Tuning a nanobody against a Pseudomonas HPt domain protein

The target is an HPt domain-containing protein from Pseudomonas, and the sequence used here may represent just one of its domains. The site in question is mostly helical, with adjoining loops, and mixes charged side chains with hydrophobic ones.

Target sequence: MRTFDLIRDAVLPDFRERVAEYLVQYESVLLNKNAPDPQLIRDTAHQLRGYLRGLNTTRVLGMAYWEELDRRVVDTWLTPEQ

Starting nanobody: EVQLQESGGGLVQAGGSLRLSCAASGSLSNVIEMGWYRQAPGKQREVVAVIRGDGREYYVDSVKGRFTISRDNAKNTVYLQMNSLKPEDTAVYYCNVERKGGGFYSEWGKGTLVTVSS

All structures and binding effects described here are predicted by computer, and none has been measured. Each step mutates the parent sequence, meaning the best design so far, and is compared with it. Residues belong to the nanobody unless marked as the target's, and numbering runs sequentially along each chain rather than following an antibody scheme. CDR1, CDR2 and CDR3 are the nanobody's variable loops.

What does p.Asn30Thr do in CDR1, where Asn30 only brushes the target's Glu81 and Gln82? The variant ranks lower and has no reliably predicted pose. Such faint contacts explain little, though threonine branches close to the backbone and may alter the loop's shape.

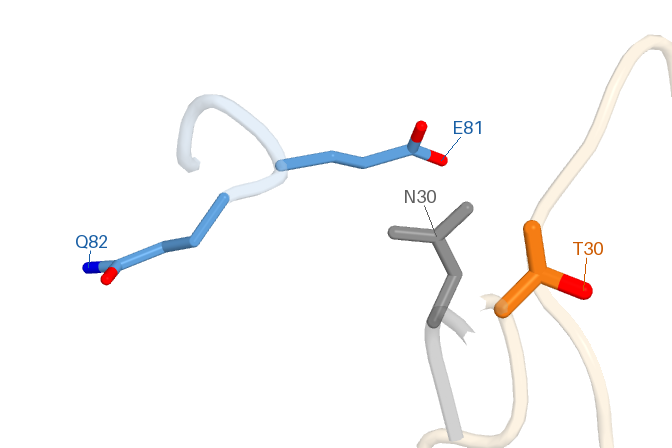
The p.Asn30Thr variant is overlaid on the parent pose, with the old side chain gray, the new one orange, and target Glu81 and Gln82 blue. Throughout, dashed lines are the polar contacts of just the one model drawn; the discussion ignores those that don't recur across predictions.

How does p.Val50Ser fare in CDR2, where Val50 grazes the target's Arg2? The modelled interface improves, and this becomes the parent sequence. Ser50 lightly touches target Arg72, while Lys100 loses its salt bridge to target Glu81. A small polar side chain may suit the space near these arginines better than a branched hydrophobic one.

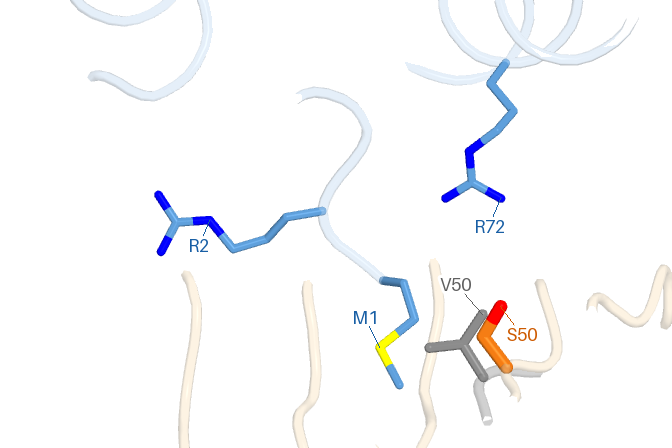
Here p.Val50Ser appears beside target Met1, Arg2 and Arg72.

What happens when p.Ser50Val is combined with p.Glu57Thr in CDR2 and p.Tyr105Val in CDR3? Ser50 skims the target's Arg72, Glu57 has no lasting contact, and Tyr105 rests against target Lys33. The combination ranks lower. Val50 now leans on target Arg2 and the Asn96 backbone gains a hydrogen bond to it, but Val105 has no steady partner. Losing either the serine or the tyrosine's packing could be responsible.

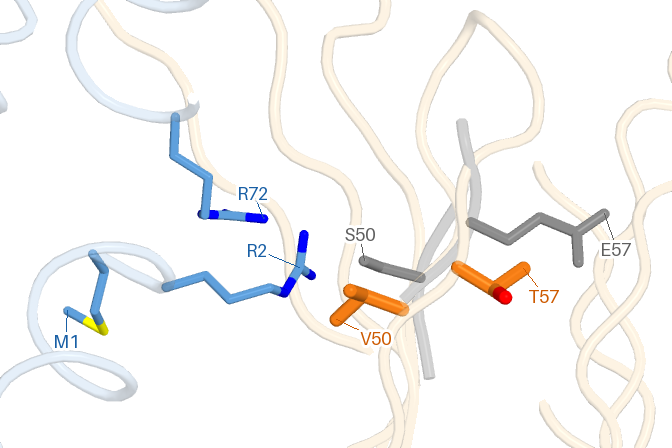
The mutations p.Ser50Val and p.Glu57Thr are shown with target Met1, Arg2 and Arg72.

What follows from p.Arg56Lys in CDR2? Arg56 forms a salt bridge with the target's Asp75 and lies against target Arg71 despite their shared charge. The modelled interface deteriorates sharply, leaving no dependable pose. Lysine keeps the positive charge, so arginine's reach and flat guanidinium group, which can stack on another arginine, probably matter here.

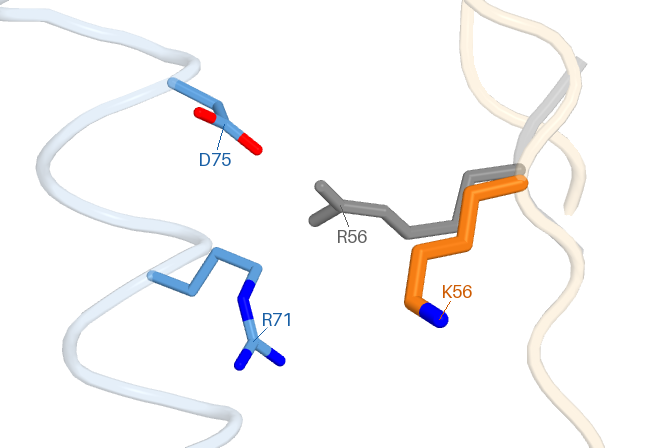
An overlay on the parent pose places p.Arg56Lys near target Arg71 and Asp75.

How does the design respond to p.Gly35Ile, at a CDR1 position with no steady target contact? It ranks far lower and cannot be placed on the target with confidence. No lost contact accounts for this, but isoleucine may crowd neighbors that form the binding surface.

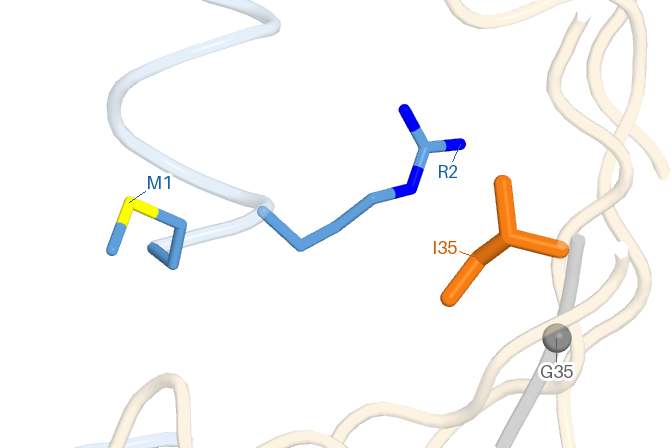
This view shows p.Gly35Ile with target Met1 and Arg2.

What about p.Glu33Lys, p.Tyr58Met and p.Ser106Asn, one in each CDR? Glu33 makes a salt bridge with the target's Arg72, Tyr58 sits against target Leu6, and Ser106 has no regular partner. This variant ranks far lower, and no convincing complex emerges. Reversing a charge beside an arginine is a plausible cause, although this step cannot separate it from the other mutations.

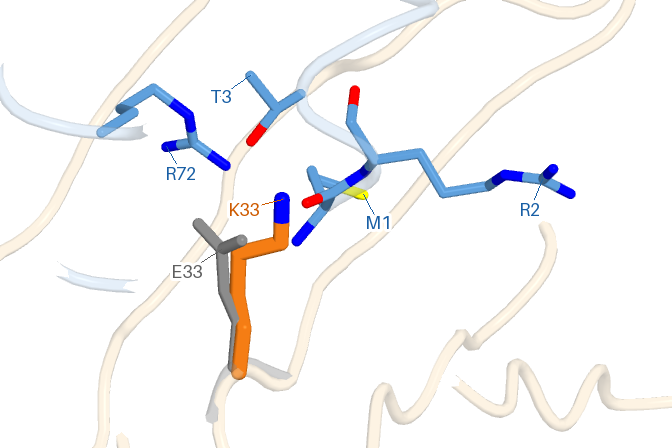
Laid over the parent pose, p.Glu33Lys is drawn with target Met1, Arg2, Thr3 and Arg72.

What comes of p.Gly103Glu in CDR3, where the glycine makes glancing contact with the target's Asn32, Lys33 and Ala35? The modelled interface deteriorates greatly, and the pose becomes uncertain. Although glutamate could in principle pair with that lysine, the loop may need glycine's small size or backbone freedom to approach the target.

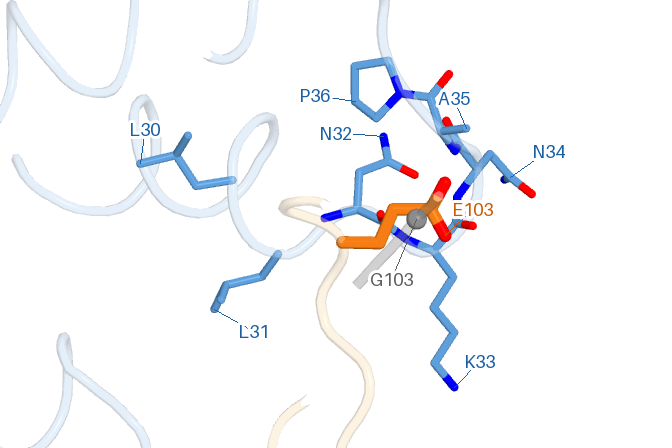
On the parent pose, p.Gly103Glu is shown beside the target stretch from Leu30 to Pro36.

What is the effect of p.Tyr105Leu, which replaces the ring lying against the target's Lys33? The design ranks far lower, with no trustworthy pose. A flat aromatic ring may support the lysine's long side chain better than an aliphatic group does, which also fits the contact that valine loses here.

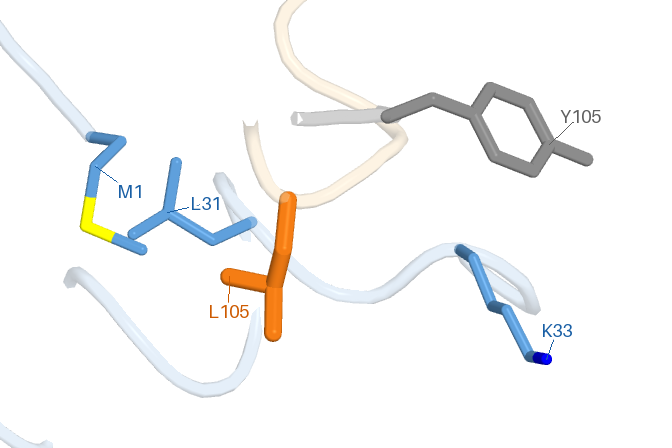
Target Met1, Leu31 and Lys33 accompany p.Tyr105Leu in this close-up.

How do p.Arg52Lys in CDR2 and p.Lys100Arg and p.Ser106Phe in CDR3 work together? Arg52 hydrogen-bonds to the target's Thr76 while sitting near target Arg72, Lys100 bonds to that threonine's backbone, and Ser106 has no stable contact. The modelled interface deteriorates severely, and the nanobody's placement is unresolved. A lost hydrogen bond or added bulk might explain it, but this step cannot tell the three mutations apart.

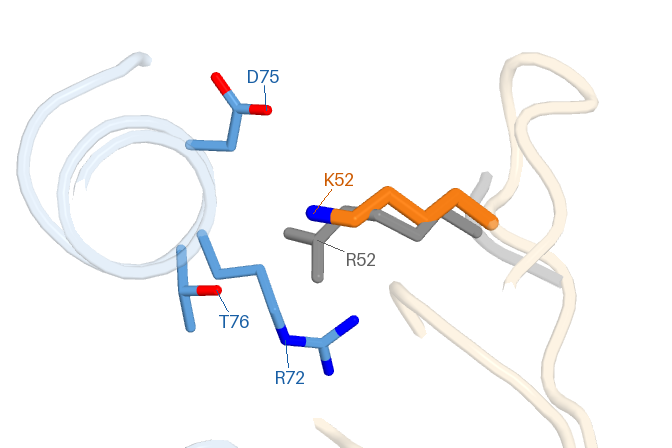
The overlay shows p.Arg52Lys on the parent pose with target Arg72, Asp75 and Thr76.

What does p.Glu33Lys do alone, replacing the acid that pairs with the target's Arg72? It ranks far lower and yields no reliable complex. The charge reversal is therefore damaging without its earlier companions, probably because it turns attraction into repulsion.

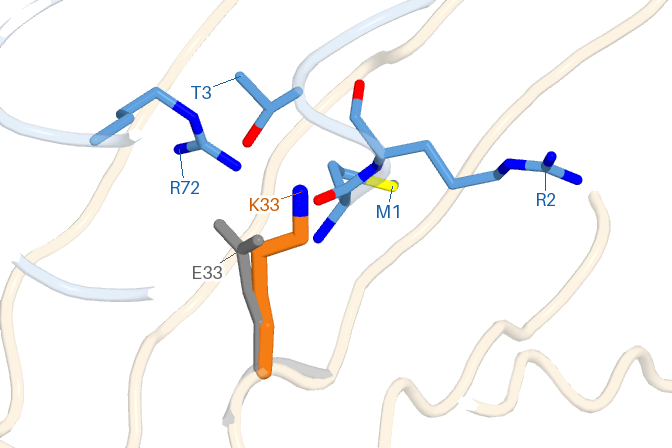
The single mutation p.Glu33Lys is overlaid on the parent pose near target Met1, Arg2, Thr3 and Arg72.

Where do p.Glu33Asp, p.Ser50Val and p.Gly101Arg lead? Glu33 pairs with the target's Arg72, Ser50 grazes it, and Gly101 in CDR3 has no consistent contact. The result ranks far lower, and the pose shifts. Asp33 forms salt bridges with target Arg2 and Arg72, Val50 meets target Arg2, and Val47 meets target Asp9. Arg52 pairs with target Glu68 but also approaches the like-charged target Arg71. Meanwhile, Ile32 and Arg52 lose their contacts with target Thr76, and Phe104 loses its backbone hydrogen bond to target Asn32. New salt bridges apparently do not make up for disturbing the original arrangement.

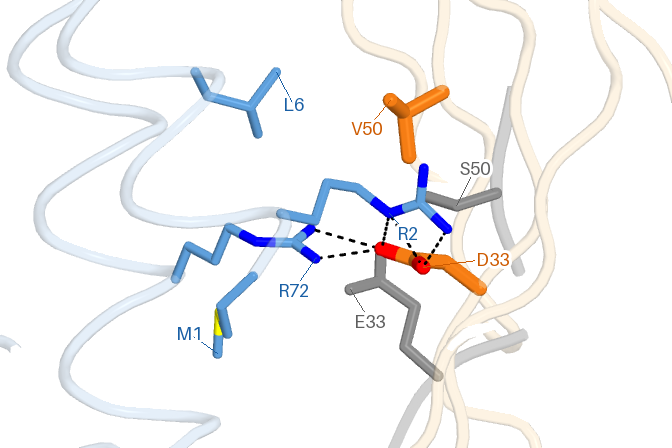
Both p.Glu33Asp and p.Ser50Val appear with target Met1, Arg2, Leu6 and Arg72.

What does p.Lys100Arg do alone, where the lysine hydrogen-bonds to the backbone of the target's Thr76? The variant ranks higher and becomes the parent sequence, carrying Ser50 with it. Arg100 keeps that bond, lies against target Trp77 and Glu81, and restores the salt bridge to that glutamate. Its longer, broader side chain seems able to serve these partners at once. This also suggests that the earlier combination containing it suffers from the mutations at 52 or 106.

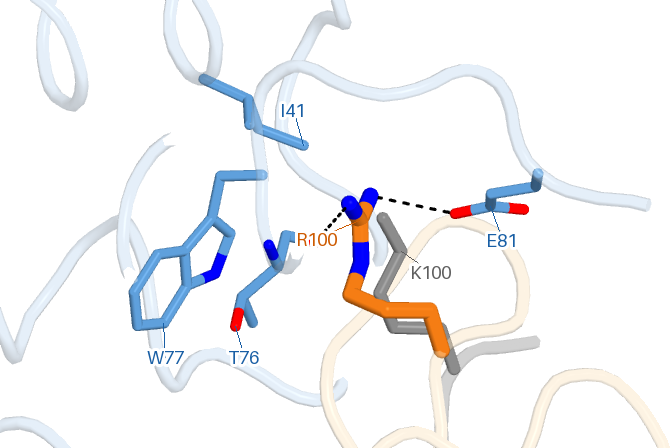
The close-up shows p.Lys100Arg among target Ile41, Thr76, Trp77 and Glu81.

How does this parent sequence take p.Arg52Leu along with p.Asn96Pro and p.Gly102Asp in CDR3? Each old residue makes a hydrogen bond: Arg52 to the target's Thr76, Asn96 to target Arg2, and the Gly102 backbone to target Glu81. The modelled interface deteriorates drastically, with no clear pose. Any of them could contribute, since leucine and proline lack hydrogen-bonding side chains and aspartate brings negative charge toward a glutamate.

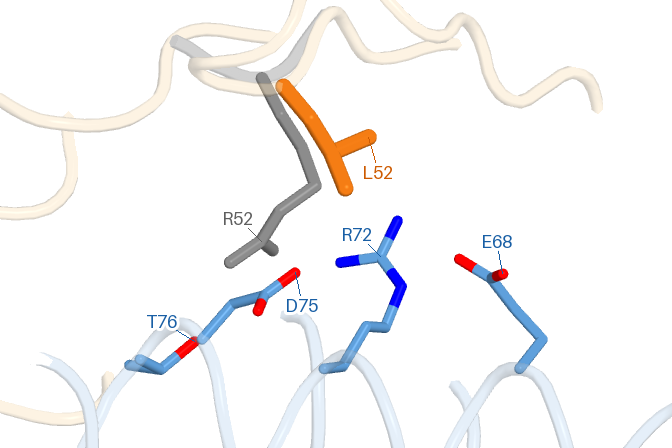
Superimposed on the parent pose, p.Arg52Leu is seen with target Glu68, Arg72, Asp75 and Thr76.

How does p.Asn30Thr behave now that Asn30 hydrogen-bonds to the backbone of the target's Gln82? It ranks far lower, again without a credible pose. Threonine may be unable to reproduce that bond. Since it also does poorly when the contact is faint, an effect on loop shape remains possible.

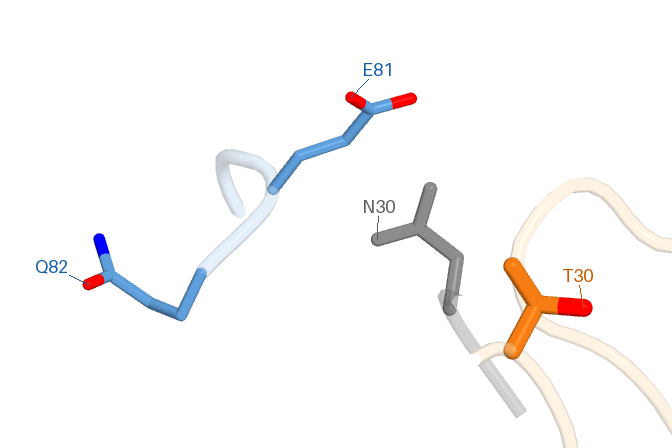
Here p.Asn30Thr is drawn next to target Glu81 and Gln82.

What results from p.Arg52Thr and p.Tyr58Arg in CDR2, together with p.Ser106Thr in CDR3? Arg52 hydrogen-bonds to the target's Thr76, Tyr58 rests on target Leu6, and Ser106 just grazes target Met1. The design ranks far lower, and its position on the target is in doubt. Thr52 may be too short to keep the bond, and Arg58 would put a charge against a hydrophobic leucine, but no single mutation can be blamed.

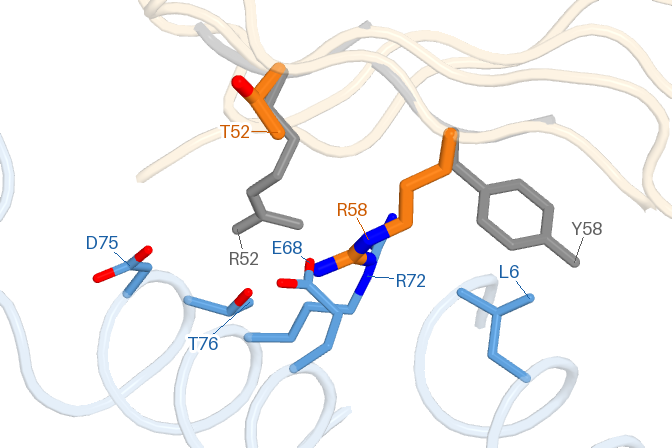
Overlaid on the parent pose, p.Tyr58Arg and p.Arg52Thr are shown with target Leu6, Glu68, Arg72, Asp75 and Thr76.

What happens when p.Asn30Thr comes with p.Ser29Asp and p.Gly101Arg? Asn30 has its bond to the target's Gln82, neighboring Ser29 has no steady contact, and Gly101 just reaches target Glu81. The modelled interface improves, and all three mutations enter the parent sequence. Neither Asp29 nor Thr30 holds a target contact, Arg101 only brushes target Glu81, and Ile32 no longer rests on target Thr76. These contacts do not explain the gain. The mutations may change the loops' preferred shapes together, and none can be credited alone.

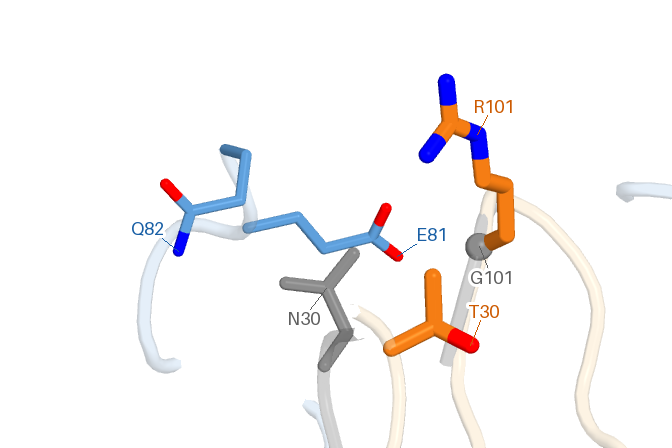
The mutations p.Asn30Thr and p.Gly101Arg are pictured with target Glu81 and Gln82.

What does p.Phe104Ser do in CDR3? Phe104 nestles against the target's Met1, Leu31 and Trp77 and makes a backbone-to-backbone hydrogen bond with target Asn32. The variant ranks far lower. Ser104 still touches target Trp77, but its backbone bond moves to target Leu30. Tyr37 and Glu98 lose their packing against target Asp5 and Arg2, respectively, and Tyr105 loses a hydrogen bond to the backbone of target Lys33. Arg100 gains one to the backbone of target Thr79. The ring probably fills a hydrophobic patch and steadies the surrounding interface.

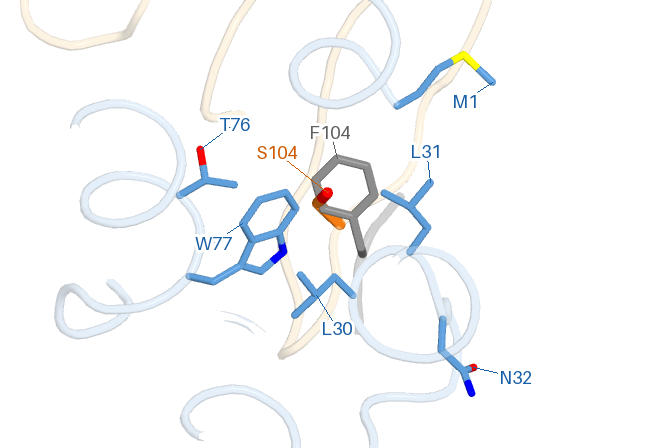
This close-up shows p.Phe104Ser with target Met1, Leu30, Leu31, Asn32, Thr76 and Trp77.

The best design overall carries p.Ser29Asp, p.Asn30Thr, p.Val50Ser, p.Lys100Arg and p.Gly101Arg. It ranks far higher than the starting nanobody, and its interface is predicted with confidence.

Final nanobody: EVQLQESGGGLVQAGGSLRLSCAASGSLDTVIEMGWYRQAPGKQREVVASIRGDGREYYVDSVKGRFTISRDNAKNTVYLQMNSLKPEDTAVYYCNVERRRGGFYSEWGKGTLVTVSS

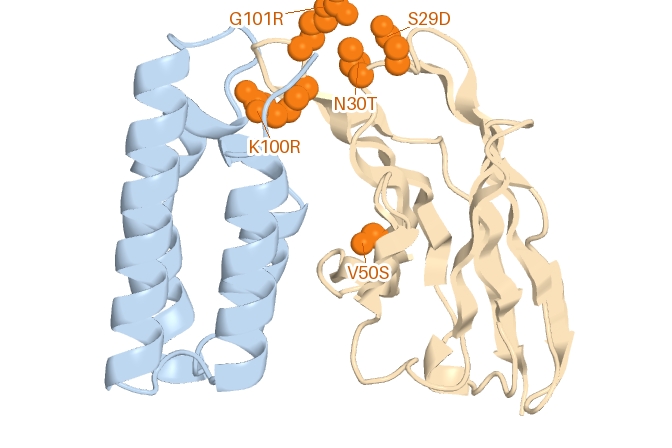
The whole final complex is shown with the target pale blue, the nanobody pale orange, and the side chains that differ from the start as orange spheres.

What does this target want from a binder? The predictions favor acids facing its Arg2 and Arg72: Glu33 pairs with both and Glu98 with target Arg2, with the polar Asn96 and the small Ser50 alongside. They favor arginine over lysine at 56, facing target Arg71 and Asp75, and at 100, facing target Thr76, Trp77 and Glu81. They also favor aromatic rings, with Phe104 on the patch of target Met1, Leu31 and Trp77, and Tyr105 along target Lys33. Arg52 and Tyr58 look worth keeping, though they are changed only in combinations, and the framework's Tyr37 adds an untested hydrogen bond to target Asp5.

The predictions argue against a positive charge at 33, bulk at 35, glutamate in place of Gly103, and the loss of either ring at 104 or 105. Thr30 is favored only in the company of Asp29 and Arg101, so those three are best carried together.